Fitting a nanobody to an enterococcal PTS EIIA domain

The site on this target, a PTS EIIA type-2 domain-containing protein from Enterococcus, poses a problem of mixed chemistry. Hydrophobic side chains on its strands lie beside a helix bearing lysines, an arginine and hydroxyl groups. A binder must cover nonpolar surface while accommodating polar groups that would otherwise be bathed in water.

The target sequence is MNASPLYQIFLDRELISKQQVYQFIAETAVPLLTTKEKGQIVDSFIAREKIGNNQIADQVVLPHLENSLLKKSEIYLIRLKEEMQEWTKDIQNIKLIIVILLKEDETFEEKKEISNFTRKLADEQFLEKLLTLKTEADFYKEIQKNEEEK

The starting nanobody is QVQLVESGGGVVQTGDSLMLSCTVSGHTLSTFNSGWFRQTPRKQREFVAAIDKDGELTIYGNSVKGRFTVSRDNAKNMVYLRMNSLKPEDTAVYFCAVSKILSVLPAIKTQYAYWGQGTQVTVSS

Predicted starting complex, target first:
């Protein structure tokens, strides 16, 4: 029953803190898990932050996680209604949150598909388009253009 | 502390092949995902190729796919980049980098923790 796409797009979200974003991600990714297990997902994001800087461009962060509680790999594209003034002490004015969720022991083919997407994140023009696109349909079109070019 | 040293650069002709090596010291390579980047004057570093810590996932930049092969030898703490069918456009300083971050983020240079000083490759027309 899990034929959902790799991508989920969330526009105009009213999330005002990093903690709210991580809680939203956990609720969306593993809705059937317990509150304690969802808390473990949030804690894993926080731990991952200590390893590397999640900001990849102005206004854009890339929280990412590999975790055994994830049942499938997904990419979330979350654009906030209002800029979040502080993600961390050192990361400010965030509008776009791109989330990479990688289940443990993911297949080579799925990892390659995700990697092909994440290569585009090094392109500032691609990110600027995502910051300005108005509809989910436009987001899917921009993302599918990337996939058709692989 | 982790140190990376690239070697094998030089001046070659269009159509030639070249092998770059990256020696990792100060920690075991087996815990790191590895990447190659290149840079020309006045441009940002460009993603070239990456290989995960187990050697199972390789990812290439579009301009080098089919011509370059990344590989690793964890026992020797070495990462390699074999460059075939070289073109003048491949002229650049080539950098090796490593990270413990997620293997599916190969082109995101901010996710690499350690970098070498680079080795020059010059391809004459």
């Amino acid at each position: 029953m899990n034929a959902s796409p790799l991508y989920q797009i969330f526009l105009d979200r009213e999330l005002i803190s990093k903690q709210q974003v991580y809680q939203f991600i956990a609720e969306t990714a593993v809705p059937l898990l317990t509150t304690k297990e969802k808390g473990q997902i949030v804690d894993s994001f926080i731990a991952r932050e200590k390893i590397g800087n999640n900001q990849i461009a102005d206004q854009v962060v890339l929280p990412h996680l590999e975790n055994s509680l994830l049942k499938k790999s997904e990419i979330y594209l979350i654009r906030l209604k209002e800029e979040m003034q502080e993600w961390t002490k050192d990361i400010q004015n965030i509008k776009l949150i791109i989330v990479i969720l990688l289940k443990e022991d993911e297949t080579f083919e799925e990892k390659k598909e995700i990697s092909n997407f994440t290569r585009k994140l090094a392109d500032e023009q691609f990110l600027e388009k995502l910051l300005t696109l108005k509809t989910e349909a436009d987001f899917y079109k921009e993302i599918q253009k990337n996939e058709e070019e692989k | 502390q982790v140190q990376l040293v690239e070697s094998g650069g030089g001046v070659v002709q269009t159509g030639d092949s070249l092998m770059l090596s990256c020696t990792v010291s100060g920690h075991t390579l087996s815990t790191f995902n590895s990447g190659w980047f290149r840079q020309t004057p006045r441009k940002q570093r460009e993603f070239v190729a990456a290989i995960d810590k187990d050697g199972e996932l390789t990812i290439y930049g579009n301009s080098v796919k089919g011509r370059f092969t990344v590989s690793r030898d964890n026992a020797k703490n070495m990462v390699y980049l074999r460059m075939n069918s070289l073109k003048p456009e491949d002229t650049a300083v080539y950098f090796c980098a490593v990270s413990k971050i997620l293997s599916v983020l190969p082109a995101i240079k901010t996710q690499y923790a350690y970098w070498g000083q680079g080795t020059q490759v010059t391809v004459s027309s």

Numbering runs sequentially along each chain, not by an antibody scheme. Nothing here is measured in a laboratory: every structure and outcome is a computed prediction. The nanobody meets the site mainly through its CDR3 loop, with help from CDR2 and the framework. Every swap is made in the binder, and each round is compared with the parent sequence, the best design up to that point.

Round one swaps Lys100 to Pro in CDR3, where the lysine has no steady contact with the target. The variant is predicted to bind worse. Proline makes no steady contact either, and binder Ile59 loses touch with target Lys112. The contacts explain little, though proline's rigid backbone may distort the loop.

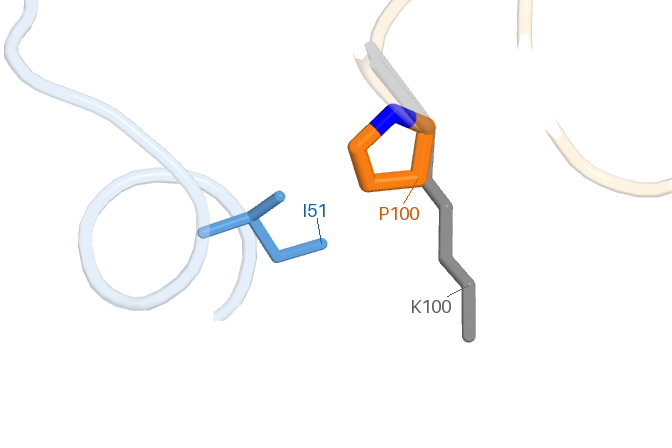
Lys100 to Pro near target Ile51, with the old side chain in gray, the new one in orange and target residues in blue. Here and below, any dashes link polar atoms that lie close in one sampled model; the text follows the consensus of the predictions, so the two can differ.

Round two swaps Leu102 to Ile and Pro106 to Ile, both in CDR3. The leucine lies against target His64, Leu65 and Glu66, and the proline against target Ser115. Set against the parent sequence, the variant is predicted to bind tighter, and both swaps are carried forward. Ile102 keeps only target His64, and Ile106 has no steady partner, so the contacts do not explain the gain. A better loop shape is possible, but neither swap can be credited alone.

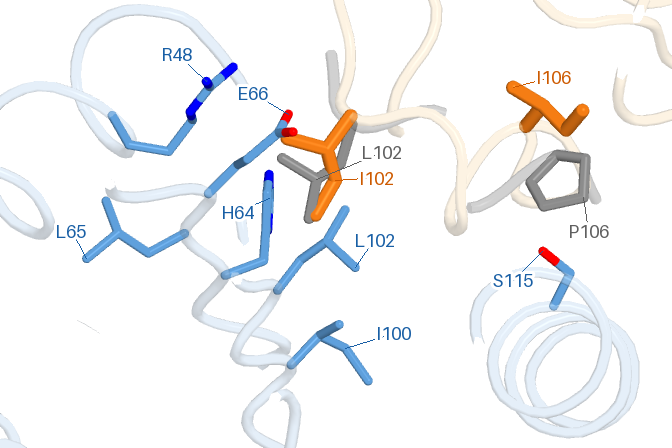
Leu102 to Ile and Pro106 to Ile, with target His64, Leu65, Glu66 and Ser115.

Round three swaps Ala107 to Asp, at a CDR3 position resting on target Arg119. With this swap, binding is expected to weaken greatly. The aspartate hydrogen-bonds to target Thr118 and the backbone of Arg119, but forms no salt bridge. Pressing a carboxylate into a spot suited to a methyl group probably costs more in crowding and lost hydration than these bonds repay.

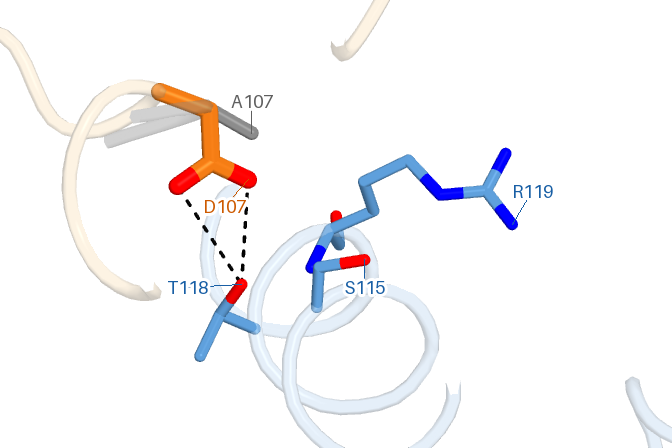
Ala107 to Asp, with target Ser115, Thr118 and Arg119.

Round four swaps Leu57 to Tyr in CDR2, where the leucine touches target Lys112. The result is a weaker predicted binder than the parent sequence. Tyrosine reaches target Phe108, Lys111 and Ser115, hydrogen-bonding to the last two, but gives up Lys112. The rigid ring may fit this helix face less comfortably than leucine does.

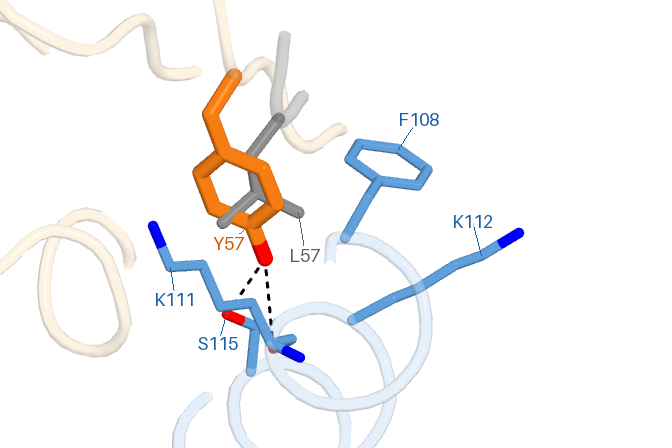
Leu57 to Tyr, with target Phe108, Lys111, Lys112 and Ser115.

Round five swaps Ile101 to Leu and Ala107 to Glu. In CDR3, the isoleucine grazes target Arg48 and the alanine meets target Arg119. This variant is expected to bind worse. Leu101 brushes target His64, while Glu107 touches target Ala122 and forms a salt bridge with Arg119. Meanwhile, binder Phe47 leaves that arginine, and binder Val104 loses its backbone hydrogen bond to target Thr118. The longer side chain at 107 may displace its neighbors, although either swap could be responsible.

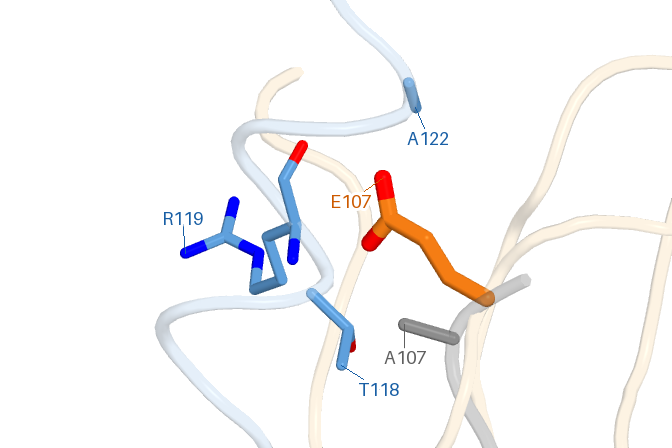
Ala107 to Glu, with target Thr118, Arg119 and Ala122.

Round six swaps Val104 to Gln and Thr110 to Asn in CDR3. The valine nestles against target Leu102, Lys111 and Ile114, with its backbone bonded to Thr118; the threonine skims target Asn53, Gln55 and Ile56. Relative to the parent sequence, predicted binding is weaker. Gln104 hydrogen-bonds to target Lys111 and Ser115, and Asn110 to the backbone of target Gln55. However, position 104 loses target Leu102, and binder Leu105 comes away from target Leu62, His64 and Thr118. The pair seems to trade useful nonpolar packing for polar bonds.

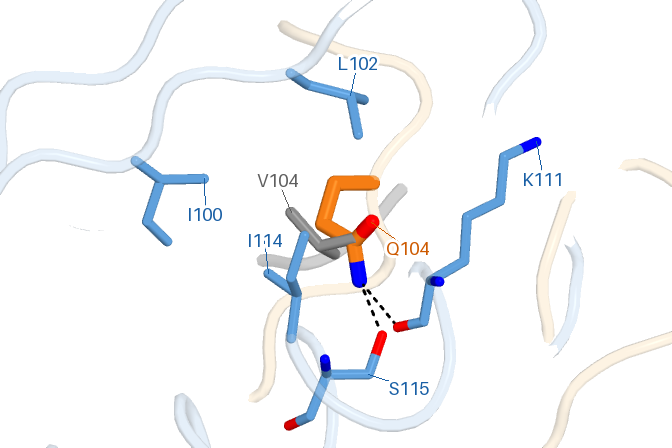
Val104 to Gln, with target Ile100, Leu102, Lys111, Ile114 and Ser115.

Round seven swaps Ile101 to Tyr and Ile108 to Trp in CDR3. The former isoleucine lightly touches target Arg48, and the latter sits on target Leu121. Computed binding persists essentially unchanged, so the parent sequence stays. Tyr101 still only grazes the arginine, whereas Trp108 spreads over target Ile56, Leu62, Thr118 and Leu121. Losses elsewhere, including the backbone bond from binder Val104 to target Thr118, may offset the extra coverage.

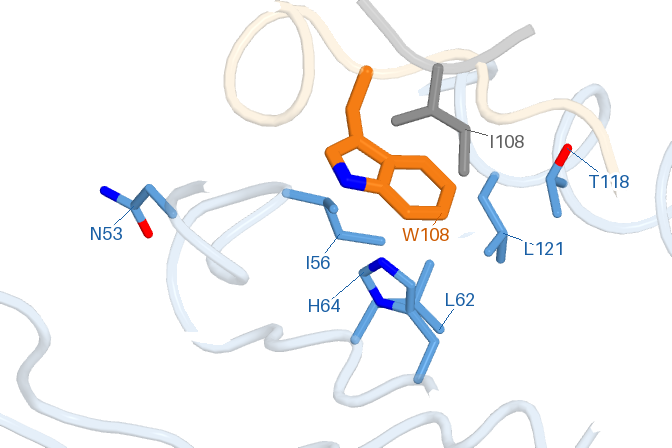
Ile108 to Trp, with target Ile56, Leu62, Thr118 and Leu121.

Round eight swaps Ser103 to Thr and Val104 to Trp. The CDR3 serine brushes target Leu102, Lys111 and Ser115, beside the valine's seat on target Leu102, Lys111 and Ile114. The outcome is a far weaker predicted binder. Thr103 has no steady contact, while Trp104 reaches target Ile100 and leaves Lys111. The indole may be too bulky for this hollow, but the threonine's share is unknown.

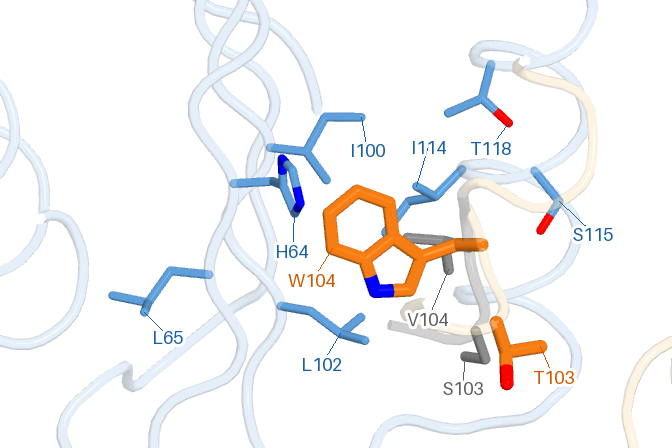
Ser103 to Thr and Val104 to Trp, with target Ile100, Leu102, Ile114 and Ser115.

Round nine swaps Leu57 to Phe and Ile59 to Lys in CDR2. The leucine contacts target Lys112, and the isoleucine target Ser115 and Arg119. The variant is predicted to bind far worse. No reliable bound arrangement emerges, so there are no new contacts to read. A ring at 57 and a positive charge facing a basic helix are both plausible liabilities.

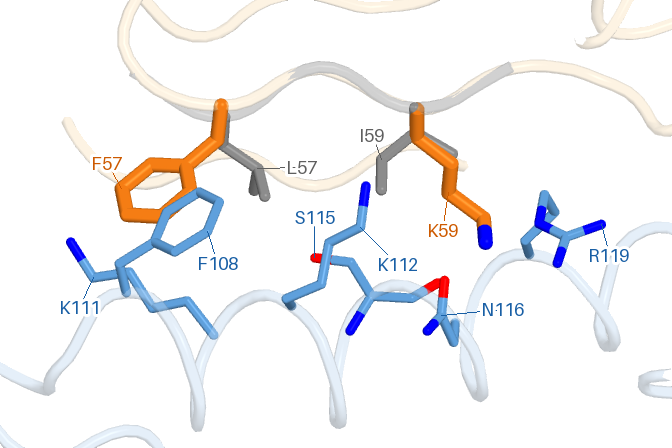
Leu57 to Phe and Ile59 to Lys, laid onto the parent's pose, with target Phe108, Lys112, Ser115 and Arg119.

Round ten swaps Ser103 to Asp, replacing the light CDR3 contacts with target Leu102, Lys111 and Ser115. Compared with the parent sequence, the variant is expected to bind more weakly. Aspartate forms a salt bridge with target Lys111, and no losses appear elsewhere. The contacts leave the decline unexplained, though an exposed ion pair often fails to repay the cost of shedding water.

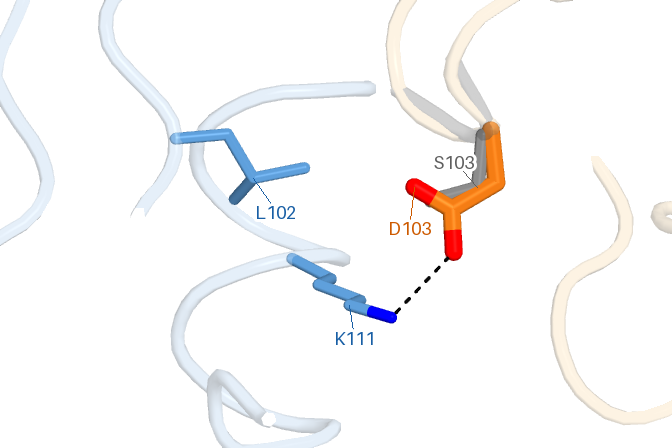
Ser103 to Asp, with target Leu102 and Lys111.

Round eleven swaps Glu56 to Val, at a CDR2 position just within reach of target Phe108. Modelled binding stays about the same, and the swap is not kept. Valine does settle against the phenylalanine, but this contact is probably too peripheral to matter.

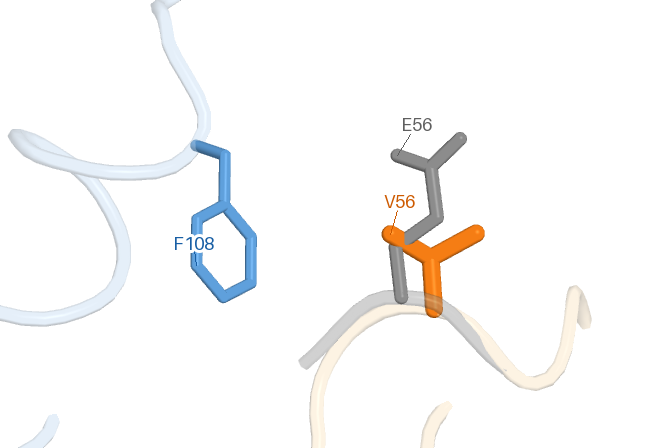
Glu56 to Val, with target Phe108.

Round twelve swaps Val104 to Thr and Ala107 to Tyr in CDR3. The valine occupies the hollow at target Leu102, Lys111 and Ile114, and the alanine abuts target Arg119. This gives a much weaker predicted binder. Thr104 loses target Leu102, and Tyr107 hydrogen-bonds to target Ser115, Thr118 and Arg119. Binder Phe47, Leu57 and Ile59 each lose a contact with that helix. The tyrosine may wedge the surfaces apart, and the threonine's hydroxyl may suit the hollow poorly; the two effects cannot be separated.

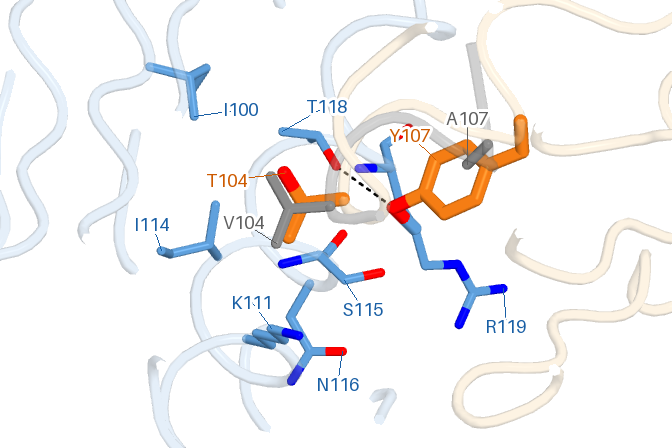
Val104 to Thr and Ala107 to Tyr, with target Ile114, Ser115, Thr118 and Arg119.

Round thirteen swaps Glu56 to Arg, reversing the charge of the CDR2 residue that grazes target Phe108. The variant is expected to bind about equally, leaving the parent sequence in place. Arginine makes the same glancing contact, which suggests that this side chain faces mostly solvent.

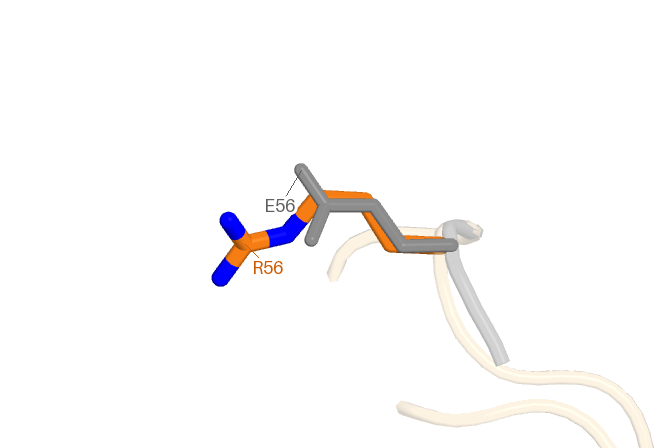
Glu56 to Arg, with no target residue close enough to be drawn.

Round fourteen swaps Ile59 to His in CDR2 and Ile102 to Val in CDR3. The first isoleucine lies on target Ser115 and Arg119, the second on target His64. Against the parent sequence, the variant is predicted to bind less tightly. His59 hydrogen-bonds to target Ser115 and adds Asn116, while Val102 shifts to target Glu66. Greater polarity at 59 or reduced bulk at 102 could account for the loss.

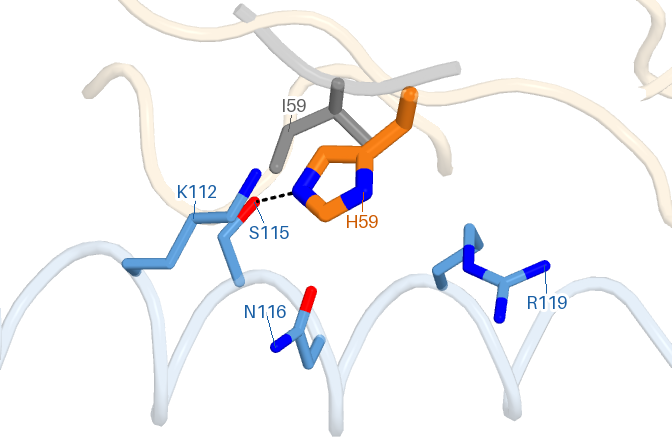
Ile59 to His, with target Ser115, Asn116 and Arg119.

Round fifteen swaps Glu56 to Leu, again at the CDR2 fringe near target Phe108. Binding is expected to remain much as it is, and the glutamate is retained. Leucine, too, only brushes the ring. Acidic, basic and nonpolar residues thus appear interchangeable here.

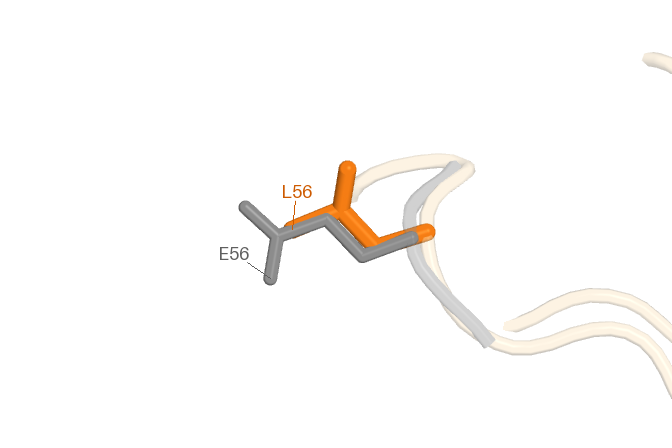
Glu56 to Leu, with no target residue near enough to show.

Round sixteen swaps Ile59 to Arg in CDR2, where the isoleucine covers target Ser115 and Arg119. The variant is a far weaker predicted binder. The new arginine hydrogen-bonds to target Ser115 and Thr118, but brings its positive charge close to target Arg119. Framework residues Phe47 and Asn62 both lose their hold on that target arginine. Repulsion is a likely cause, consistent with the earlier variant carrying lysine here.

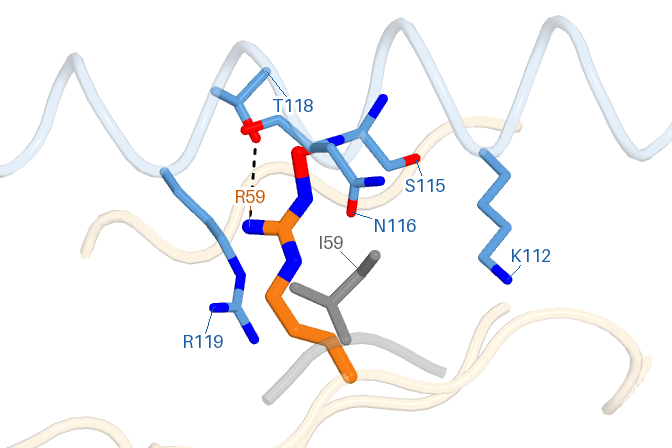
Ile59 to Arg, with target Ser115, Thr118 and Arg119.

Round seventeen swaps Leu105 to Ile in CDR3, where the leucine lies across target Leu62, His64 and Thr118. The variant is predicted to bind better, and it becomes the parent sequence. Ile105 trades that packing for backbone hydrogen bonds to target Ser115 and Thr118, while binder Val104 gives up its bond to Thr118. Binder Leu57 gains target Phe108 and Lys111, and binder Ile59 gains target Asn116. Branching next to the backbone may set the loop in a shape that fits the helix more closely.

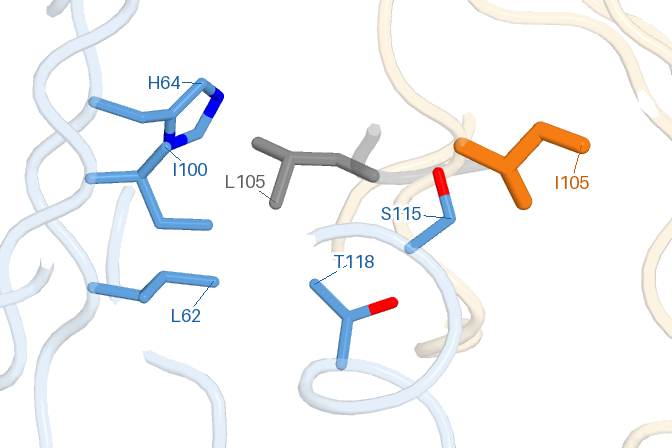
Leu105 to Ile, with target Leu62, His64, Ser115 and Thr118.

Round eighteen swaps Ile59 to Thr, at the CDR2 position now spanning target Ser115, Asn116 and Arg119. With this swap, computed binding weakens. Threonine makes only faint contact with target Ser115 and Arg119, and binder Leu57 slips off target Phe108 and Lys111. Since every replacement at 59 is more polar than isoleucine, the position seems to need nonpolar bulk.

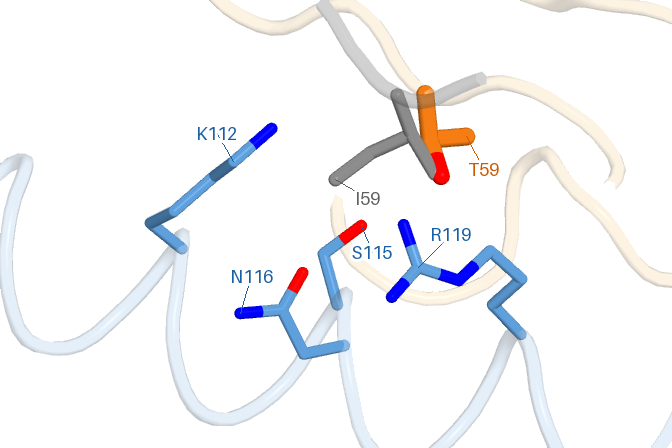
Ile59 to Thr, with target Ser115, Asn116 and Arg119.

The best design overall comes from round seventeen and carries Leu102 to Ile, Leu105 to Ile and Pro106 to Ile. It is predicted to bind far better than the starting nanobody, with a confidently modelled interface.

Its sequence is QVQLVESGGGVVQTGDSLMLSCTVSGHTLSTFNSGWFRQTPRKQREFVAAIDKDGELTIYGNSVKGRFTVSRDNAKNMVYLRMNSLKPEDTAVYFCAVSKIISVIIAIKTQYAYWGQGTQVTVSS

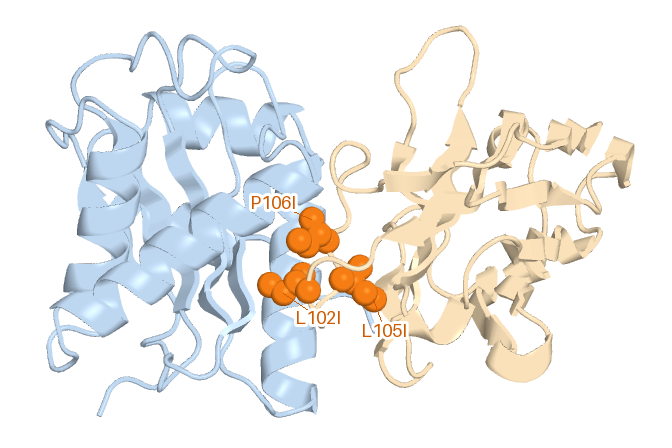
The final complex, with the target in pale blue, the binder in pale orange and the side chains that differ from the start as orange spheres.

For this target, the predictions favor a CDR3 of compact, mostly aliphatic side chains. In the final model, binder Ile101, Ile102 and Ile106 gather around target His64, and Ser103 hydrogen-bonds to target Glu66. Binder Val104 fills the hollow at target Leu102 and Ile114, and Ile108 covers target Ile56, Leu121 and Ala122. The backbones of binder Ile105 and Ala107 satisfy hydroxyl groups on the target helix, while binder Thr110 and Gln111 bond to the target loop at Asn53 and Gln55. From CDR2, Leu57 and Ile59 lay nonpolar surface along the helix, and framework Phe47 and Asn62 hold target Arg119.

The predictions disfavor proline at binder position 100, a ring at 57, aspartate at 103, and polar or especially positive residues at 59. They also argue against enlarging Ala107 and, from paired swaps only, against polar or bulky residues at 104. Position 56 tolerates varied chemistry without benefit. Throughout, added side-chain hydrogen bonds and salt bridges bring no predicted gain, so the favored approach is to preserve close nonpolar packing and refine the shape of the loop.